Mutating a minibinder against an NlpC/P60 domain-containing protein

The target is an NlpC/P60 domain-containing protein from Betaproteobacteria.

Target sequence: MSIRKSAFTNCRRTTIVKCMKFRHIAFGLCFLIFASATWASEERTAEKTQTLLDRYTSSAQELALRALSFVGVSYRRGGESPETGFDCSGLVRHVFREGLGMILPRTSRDISRVGETIDRDALRPGDLVFFNTLRRGFSHVGIYLGEHRFVHAPASGGEVRIEDIRHQYWTRRFNGARRIAAAEISNPKQDP

Starting binder: DEEERRIDRKIIKASEKILRDYALRNGDESLAKMIRRAMKNKNIEGKAEALAIMATIVIKRELQ

Predicted structure:
Amino acid sequence: MSIRKSAFTNCRRTTIVKCMKFRHIAFGLCFLIFASATWASEERTAEKTQTLLDRYTSSAQELALRALSFVGVSYRRGGESPETGFDCSGLVRHVFREGLGMILPRTSRDISRVGETIDRDALRPGDLVFFNTLRRGFSHVGIYLGEHRFVHAPASGGEVRIEDIRHQYWTRRFNGARRIAAAEISNPKQDP
Amino acid sequence: DEEERRIDRKIIKASEKILRDYALRNGDESLAKMIRRAMKNKNIEGKAEALAIMATIVIKRELQ
Repeated sequence: MSIRKSAFTNCRRTTIVKCMKFRHIAFGLCFLIFASATWASEERTAEKTQTLLDRYTSSAQELALRALSFVGVSYRRGGESPETGFDCSGLVRHVFREGLGMILPRTSRDISRVGETIDRDALRPGDLVFFNTLRRGFSHVGIYLGEHRFVHAPASGGEVRIEDIRHQYWTRRFNGARRIAAAEISNPKQDP
Repeated sequence: DEEERRIDRKIIKASEKILRDYALRNGDESLAKMIRRAMKNKNIEGKAEALAIMATIVIKRELQ
């Protein structure tokens, strides 16, 4: 008894959908028509799943995973590494460099000039969120994680942590958001 | 309190397992390093929240 026959029998219930798309091509044209109808049903389900996952792009996942791995690292003014600690823009710079190979400007204010402006109601994971915490616009920056959460390096005496943007403290200080697309790596904006 | 710390420790354990299993299955050494770094956090609450979100991201990635 060949392994192929056993594999067919054992895979009948769940693997048939995957296997039937590339197996037992009855006829070239008939296969394409049948595969298209089967693919359309699975593609409709996959399209729903893909639409949900579009808010979590591959780049956003890389940024979020890295930023979250730094939770608990001490704040340090001027810091740009997990070994020395981070300030707010130092964390963002490090995550974008390590995750996407992007080199962002050093300060929160300068970073606020890069990328596409995003309204608060259009936030997606990987977006940069800016706050007025020092009586100056765009004085603080974090990375949005989705579901109303962001990660940042807050201030001296603190550590990298997750916050809820819905808390009144953050909502009242919200200054704007930016989305930095991978396409902007080749032509980053320069500040005067 | 003690009940919250107990819940957080369970979250850490479950999240770490999900993440380590995913990293191993996919040969993802970068993720393995990120998990080890996240596990060094001494703040139980922060560690639990970070690992839980990381695990959620990985689960969503597998459902593609």

All structures and outcomes here are computed rather than measured, and may be mistaken.

1. What happens when the binder takes Met34Glu and Val58Tyr? Met34, on helix 2, rests against target Leu65, Arg66 and Ser69, while Val58, on helix 3, grazes Leu65. The result is a large predicted loss against the starting design, with no reliable pose. A charge beside leucine or a crowding ring could be responsible.

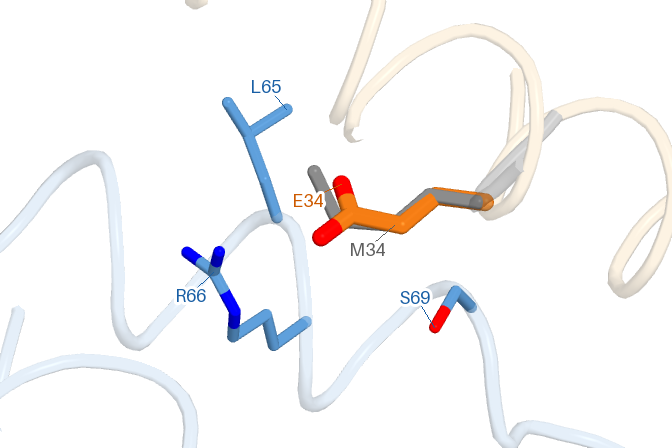
Met34Glu overlaid on the earlier pose, with the old side chain gray, the new one orange, and target Leu65, Arg66 and Ser69 blue. Only one of the repeated predictions is pictured each time, with dashes for its possible hydrogen bonds; the text follows the consensus of the predictions, so the two can differ.

2. How do Asn41Ala and Glu49Ile fare? Loop residue Asn41 hydrogen-bonds to the backbone of target Val71; Glu49, on helix 3, forms a salt bridge with target Arg149 and touches Ile162. A large loss is predicted, and the binder's placement becomes uncertain. Removing either polar link might explain it.

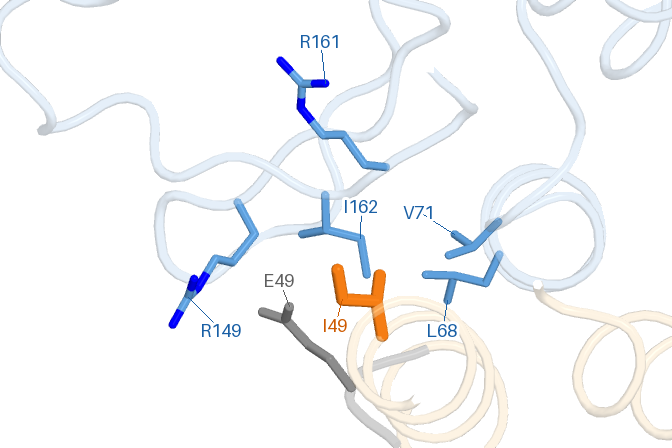
Glu49Ile overlaid on the earlier pose, near target Arg149 and Ile162.

3. What about Glu49Asp with Ile57Gln? Glu49 pairs with target Arg149, and Ile57, on helix 3, lies against target Tyr56, Gln61 and Leu65. This variant suffers a large predicted loss and has no trustworthy pose. Aspartate keeps the charge but may lack the reach, while glutamine puts a polar group into a largely hydrophobic contact.

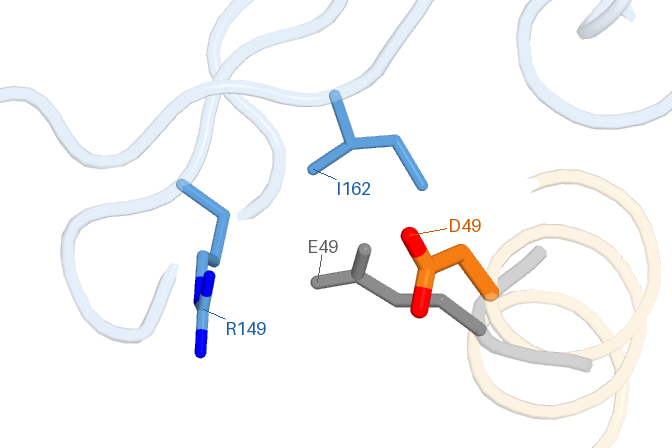
Glu49Asp on the earlier pose, beside target Arg149 and Ile162.

4. What do two arginines, Ser30Arg and Ala50Arg, bring? Ser30, on helix 2, hydrogen-bonds to target Arg66; Ala50, on helix 3, meets target Leu68 and Val71. They bring a large predicted loss, leaving the pose unresolved. Repulsion from Arg66 and crowding at binder position 50 are both plausible.

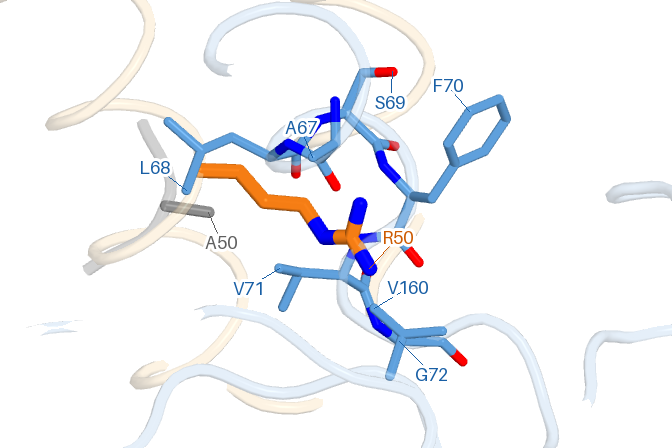
Ala50Arg on the earlier pose, near target Leu68, Ser69 and Val71.

5. Where do Glu49Tyr and Gln64Glu lead? Glu49 contacts target Arg149 and Ile162, and the binder's terminal Gln64 touches target Leu53. The predicted loss is large, and no dependable pose emerges. Tyrosine cannot keep the salt bridge, and extra charge may suit Leu53 poorly.

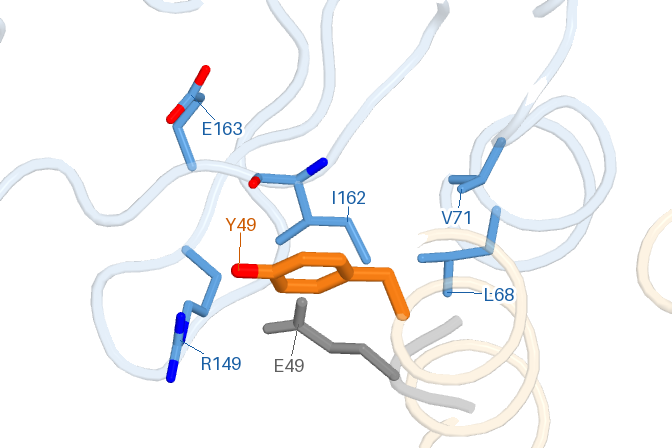
Glu49Tyr on the earlier pose, with target Val71, Arg149 and Ile162.

6. How does the binder respond to Glu49Leu and Arg61Tyr? Glu49 pairs with target Arg149; Arg61, on helix 3, touches and hydrogen-bonds to target Gln61 and pairs with Glu62. A large predicted loss follows. In a shifted pose, Leu49 touches target Ile162 and Tyr61 touches target Gln61, while binder Met54 leaves target Ser69 and binder Ile57 leaves target Tyr56. The vanished salt bridges may contribute, but the mutations cannot be judged separately.

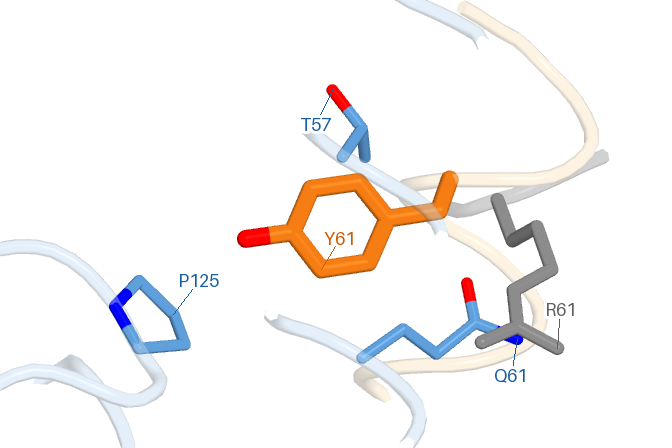
Arg61Tyr near target Thr57, Gln61 and Pro125, with the old binder overlaid on the new pose.

7. What if the mutations are Glu49Arg and Ile53Arg? Glu49 faces target Arg149, and Ile53, on helix 3, sits against target Leu68. The answer is a large predicted loss, without a credible pose. Likely difficulties are like charges meeting at Arg149 and a charged group covering Leu68.

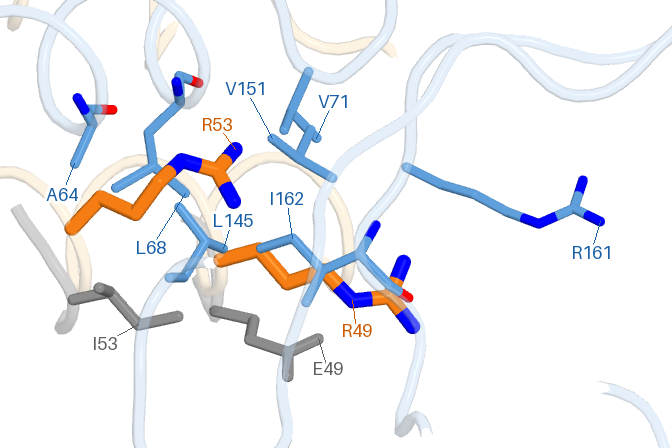
Glu49Arg and Ile53Arg on the earlier pose, near target Leu68, Val71 and Ile162.

8. What comes of two rings, Ala38Phe and Ile53Phe? Ala38, on helix 2, just reaches target Ser69, while Ile53 contacts target Leu68. Together they give a large predicted loss and an uncertain placement. Perhaps the helices sit too close to the target for one or both rings.

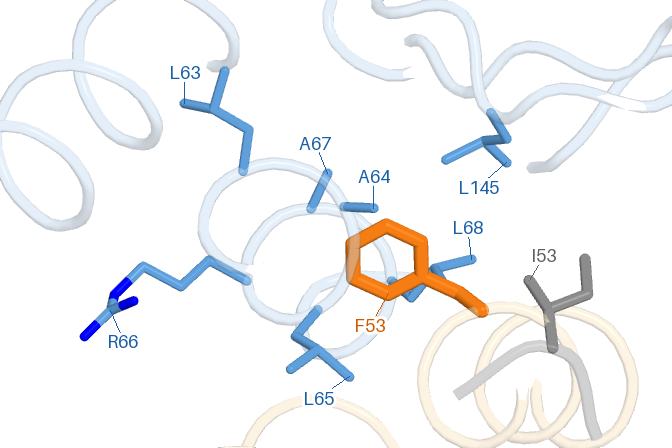
Ile53Phe on the earlier pose, beside target Ala64, Leu65 and Leu68.

9. How does Asn41Ala do alongside Thr56Glu? Asn41 bonds to the backbone of target Val71, whereas Thr56, on helix 3, has no consistent partner. This is a predicted gain, and the variant becomes the incumbent, the design to beat, carrying both mutations forward. The pose moves: Ala41 grazes target Val71 and Gly72, Glu56 just reaches target Arg149, and binder Ala50 leaves target Leu68. Attraction to Arg149 may help, though such light contacts explain little. The result also casts suspicion on Glu49Ile in variant 2.

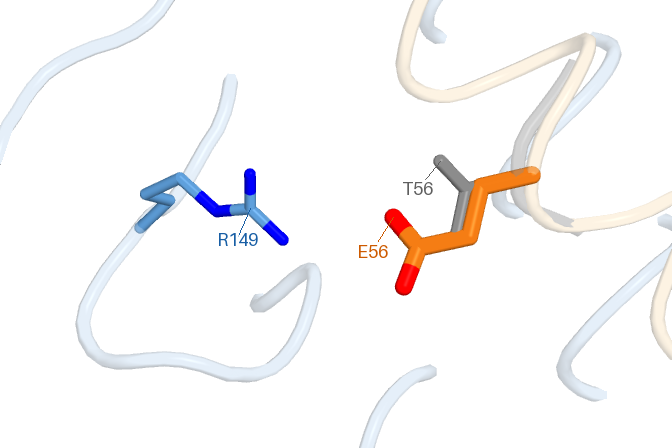
Thr56Glu with target Arg149.

10. What do Ala38Ser and Met54Leu do to the incumbent? Ala38 brushes target Ser69, and Met54, on helix 3, spans target Leu65, Leu68 and Ser69. Modest as they look, they produce a large predicted loss, with no reliable pose. Branched leucine may not fit where flexible methionine does, although serine could share the blame.

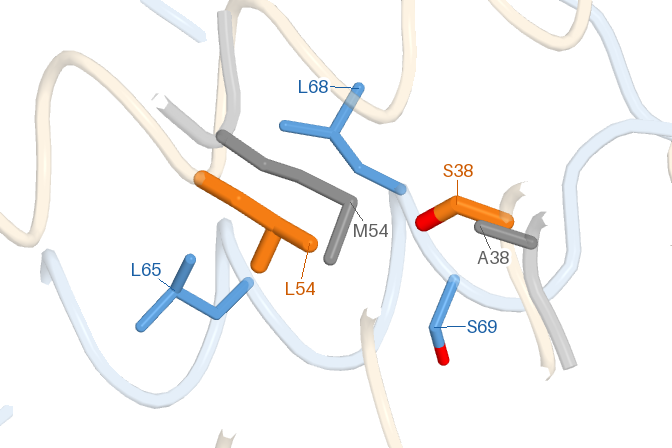
Met54Leu and Ala38Ser on the earlier pose, with target Leu65, Leu68 and Ser69.

11. What happens with Lys60Ile and Arg61Tyr, near the end of helix 3? Lys60 has no lasting target contact; Arg61 hydrogen-bonds to target Gln61 and pairs with Glu62. The pair earns a predicted gain, and both join the incumbent. Ile60 now lies against target Leu53 and Tyr56, and Tyr61 against target Tyr56, Ser58 and Gln61. As the pose adjusts, binder Ile53 reaches target Ile162, binder Val58 meets target Leu65, and binder Gln64 hydrogen-bonds to target Tyr56's backbone. Covering the target loop's hydrophobic residues probably outweighs the lost salt bridge. Tyr61 also appears in variant 6, so its company seems to matter.

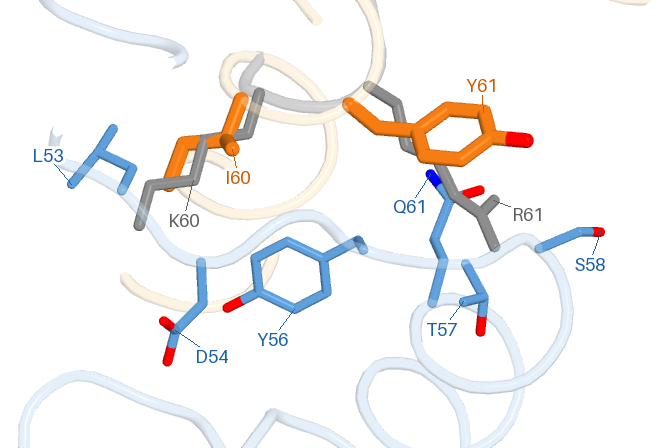
Arg61Tyr and Lys60Ile near target Leu53, Tyr56, Ser58 and Gln61, with the old binder overlaid on the new pose.

12. How do Ala50Leu and Ile57Thr compare? Ala50 touches target Val71, and Ile57 contacts target Tyr56, Gln61 and Leu65. They incur a large predicted loss, and the binder cannot be placed with confidence. Leucine may overfill a tight spot, while threonine may underfill a hydrophobic one.

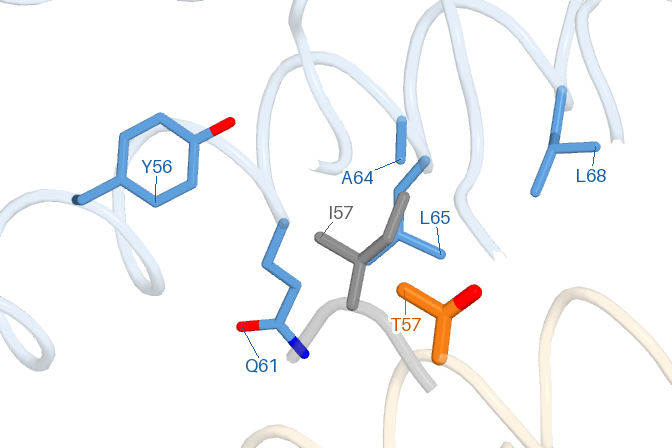
Ile57Thr among target Tyr56, Gln61 and Leu65.

13. What follows from Leu31Phe and Met34Phe on helix 2? Leu31 skims target Leu65, and Met34 covers target Leu65, Arg66 and Ser69. A loss is predicted, though milder than the earlier ones. Phe31 settles against Leu65, and Phe34 adds target Glu62 to methionine's partners. However, the pose shifts, binder Ser30 loses its bond to target Arg66, and binder Ile57 leaves target Gln61. The rings may displace more useful contacts than they add.

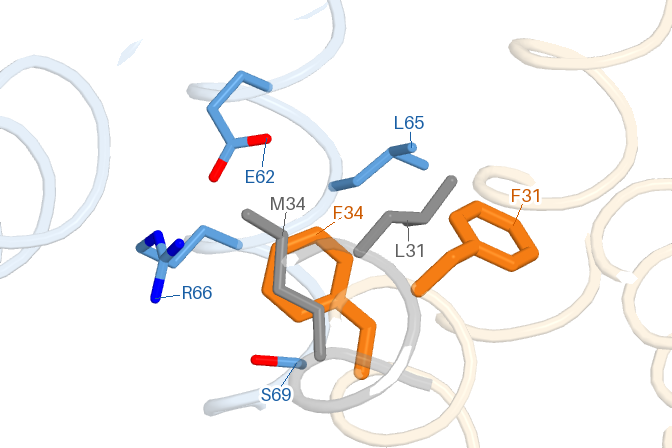
Met34Phe and Leu31Phe with target Glu62, Leu65, Arg66 and Ser69.

14. What is the effect of Ile7Arg and Asn43Asp? Ile7, on helix 1, has no regular target partner, and loop residue Asn43 only brushes target Glu159. The prediction is essentially unchanged, so the incumbent stays. Although the pose moves, neither new residue holds a contact, which probably explains the tolerance.

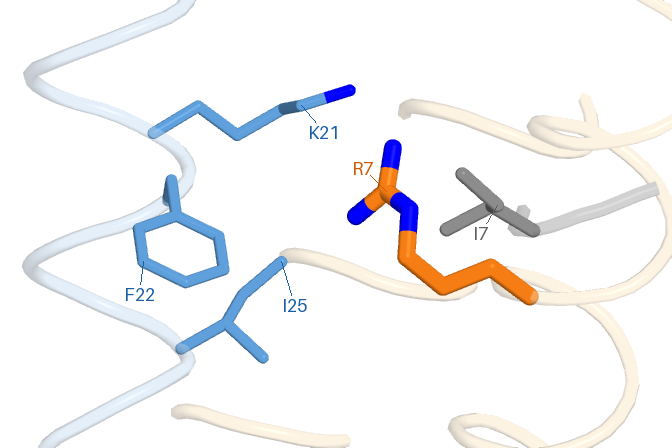
Ile7Arg, drawn with target Lys21, Phe22 and Ile25.

15. How about Ile53Glu with Ile57Trp? In the incumbent, Ile53 contacts target Leu68, Arg149 and Ile162, and Ile57 contacts target Tyr56, Gln61 and Leu65. The variant shows a large predicted loss and no convincing pose. Burying glutamate may cost more than Arg149 repays, and tryptophan may be too bulky.

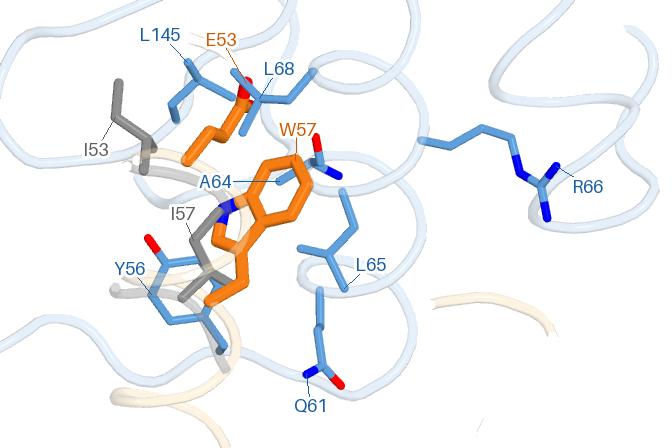
Ile57Trp and Ile53Glu on the earlier pose, near target Tyr56, Gln61, Leu65 and Leu68.

16. And if Ile57Trp comes with Met34Tyr? Both original residues touch target Leu65, with Ile57 also on target Tyr56 and Gln61, and Met34 on target Arg66 and Ser69. Here too the predicted loss is large. Tyr34 keeps methionine's partners and hydrogen-bonds to target Glu62 and Arg66; Trp57 trades Leu65 for target Ala60, Ala64 and Pro125. The shifted binder loses Ser30's bond to target Arg66 and Val58's contact with target Leu65, suggesting that bulk disturbs the fit around that leucine.

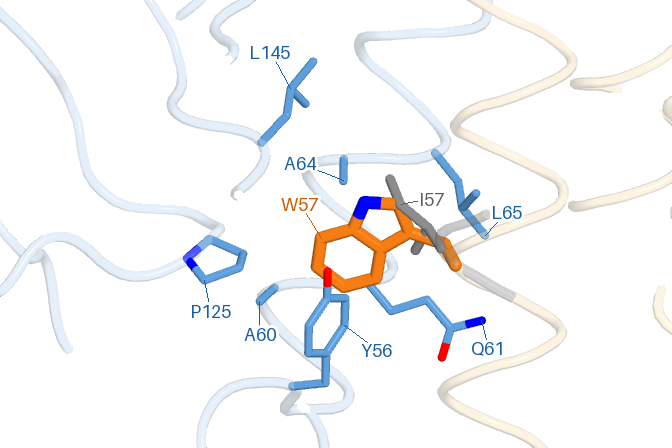
Ile57Trp among target Tyr56, Ala60, Gln61, Ala64 and Pro125.

17. What do Leu31Met and Ala48Leu yield? Leu31 lightly touches target Leu65, while Ala48, on helix 3, has no stable target contact. They yield a large predicted loss. Met31 rests on Leu65 and Leu48 finds no target partner, but the pose changes, separating binder Arg37, Ile53 and Tyr61 from target Pro82, Ile162 and Tyr56, respectively. The mutated residues' contacts do not explain this; altered packing within the binder might.

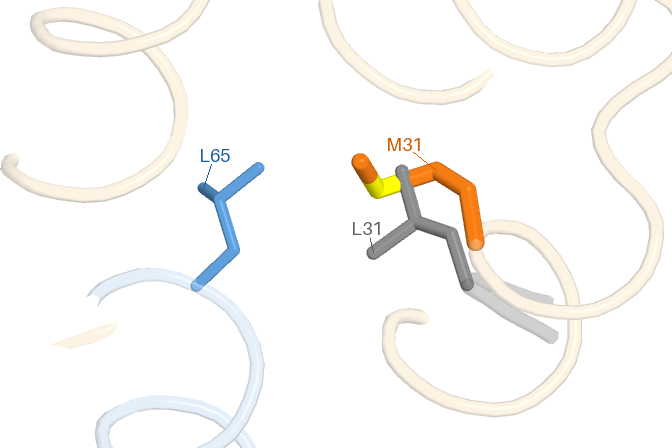
Leu31Met beside target Leu65.

The best design overall is variant 11, carrying Asn41Ala, Thr56Glu, Lys60Ile and Arg61Tyr. It shows a large predicted gain over the start, with a confidently modelled interface.

Final binder: DEEERRIDRKIIKASEKILRDYALRNGDESLAKMIRRAMKAKNIEGKAEALAIMAEIVIIYELQ

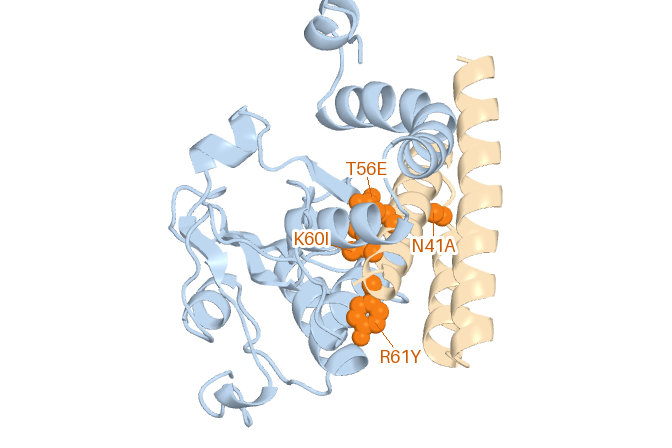
The whole final complex, with the target pale blue, the binder pale orange and the side chains that differ from the start as orange spheres.

What, then, does this target want? The predictions favor a close hydrophobic fit along target Leu65, Leu68 and Val71, supplied by binder Met34, Ala50, Ile53, Met54, Ile57 and Val58. They also favor aliphatic Ile60 together with aromatic Tyr61 over the target loop bearing Leu53 and Tyr56.

Polar partners surround this core. Binder Glu56 and Arg37 form salt bridges with target Arg149 and Glu83, respectively, and binder Tyr22, Ser30 and Gln64 hydrogen-bond to target Gln61, Arg66 and the Tyr56 backbone. Binder Glu49, which ends up against target Ile162, seems worth keeping: every variant replacing it is a predicted loss, though none changes it alone.

Since all mutations come in pairs, blame on any one is tentative. Still, the predictions favor keeping binder position 50 small, 34 and 54 flexible and nonpolar, and 53 and 57 as isoleucines, and avoiding charges, polar groups and large rings at those positions, even when a ring adds contacts.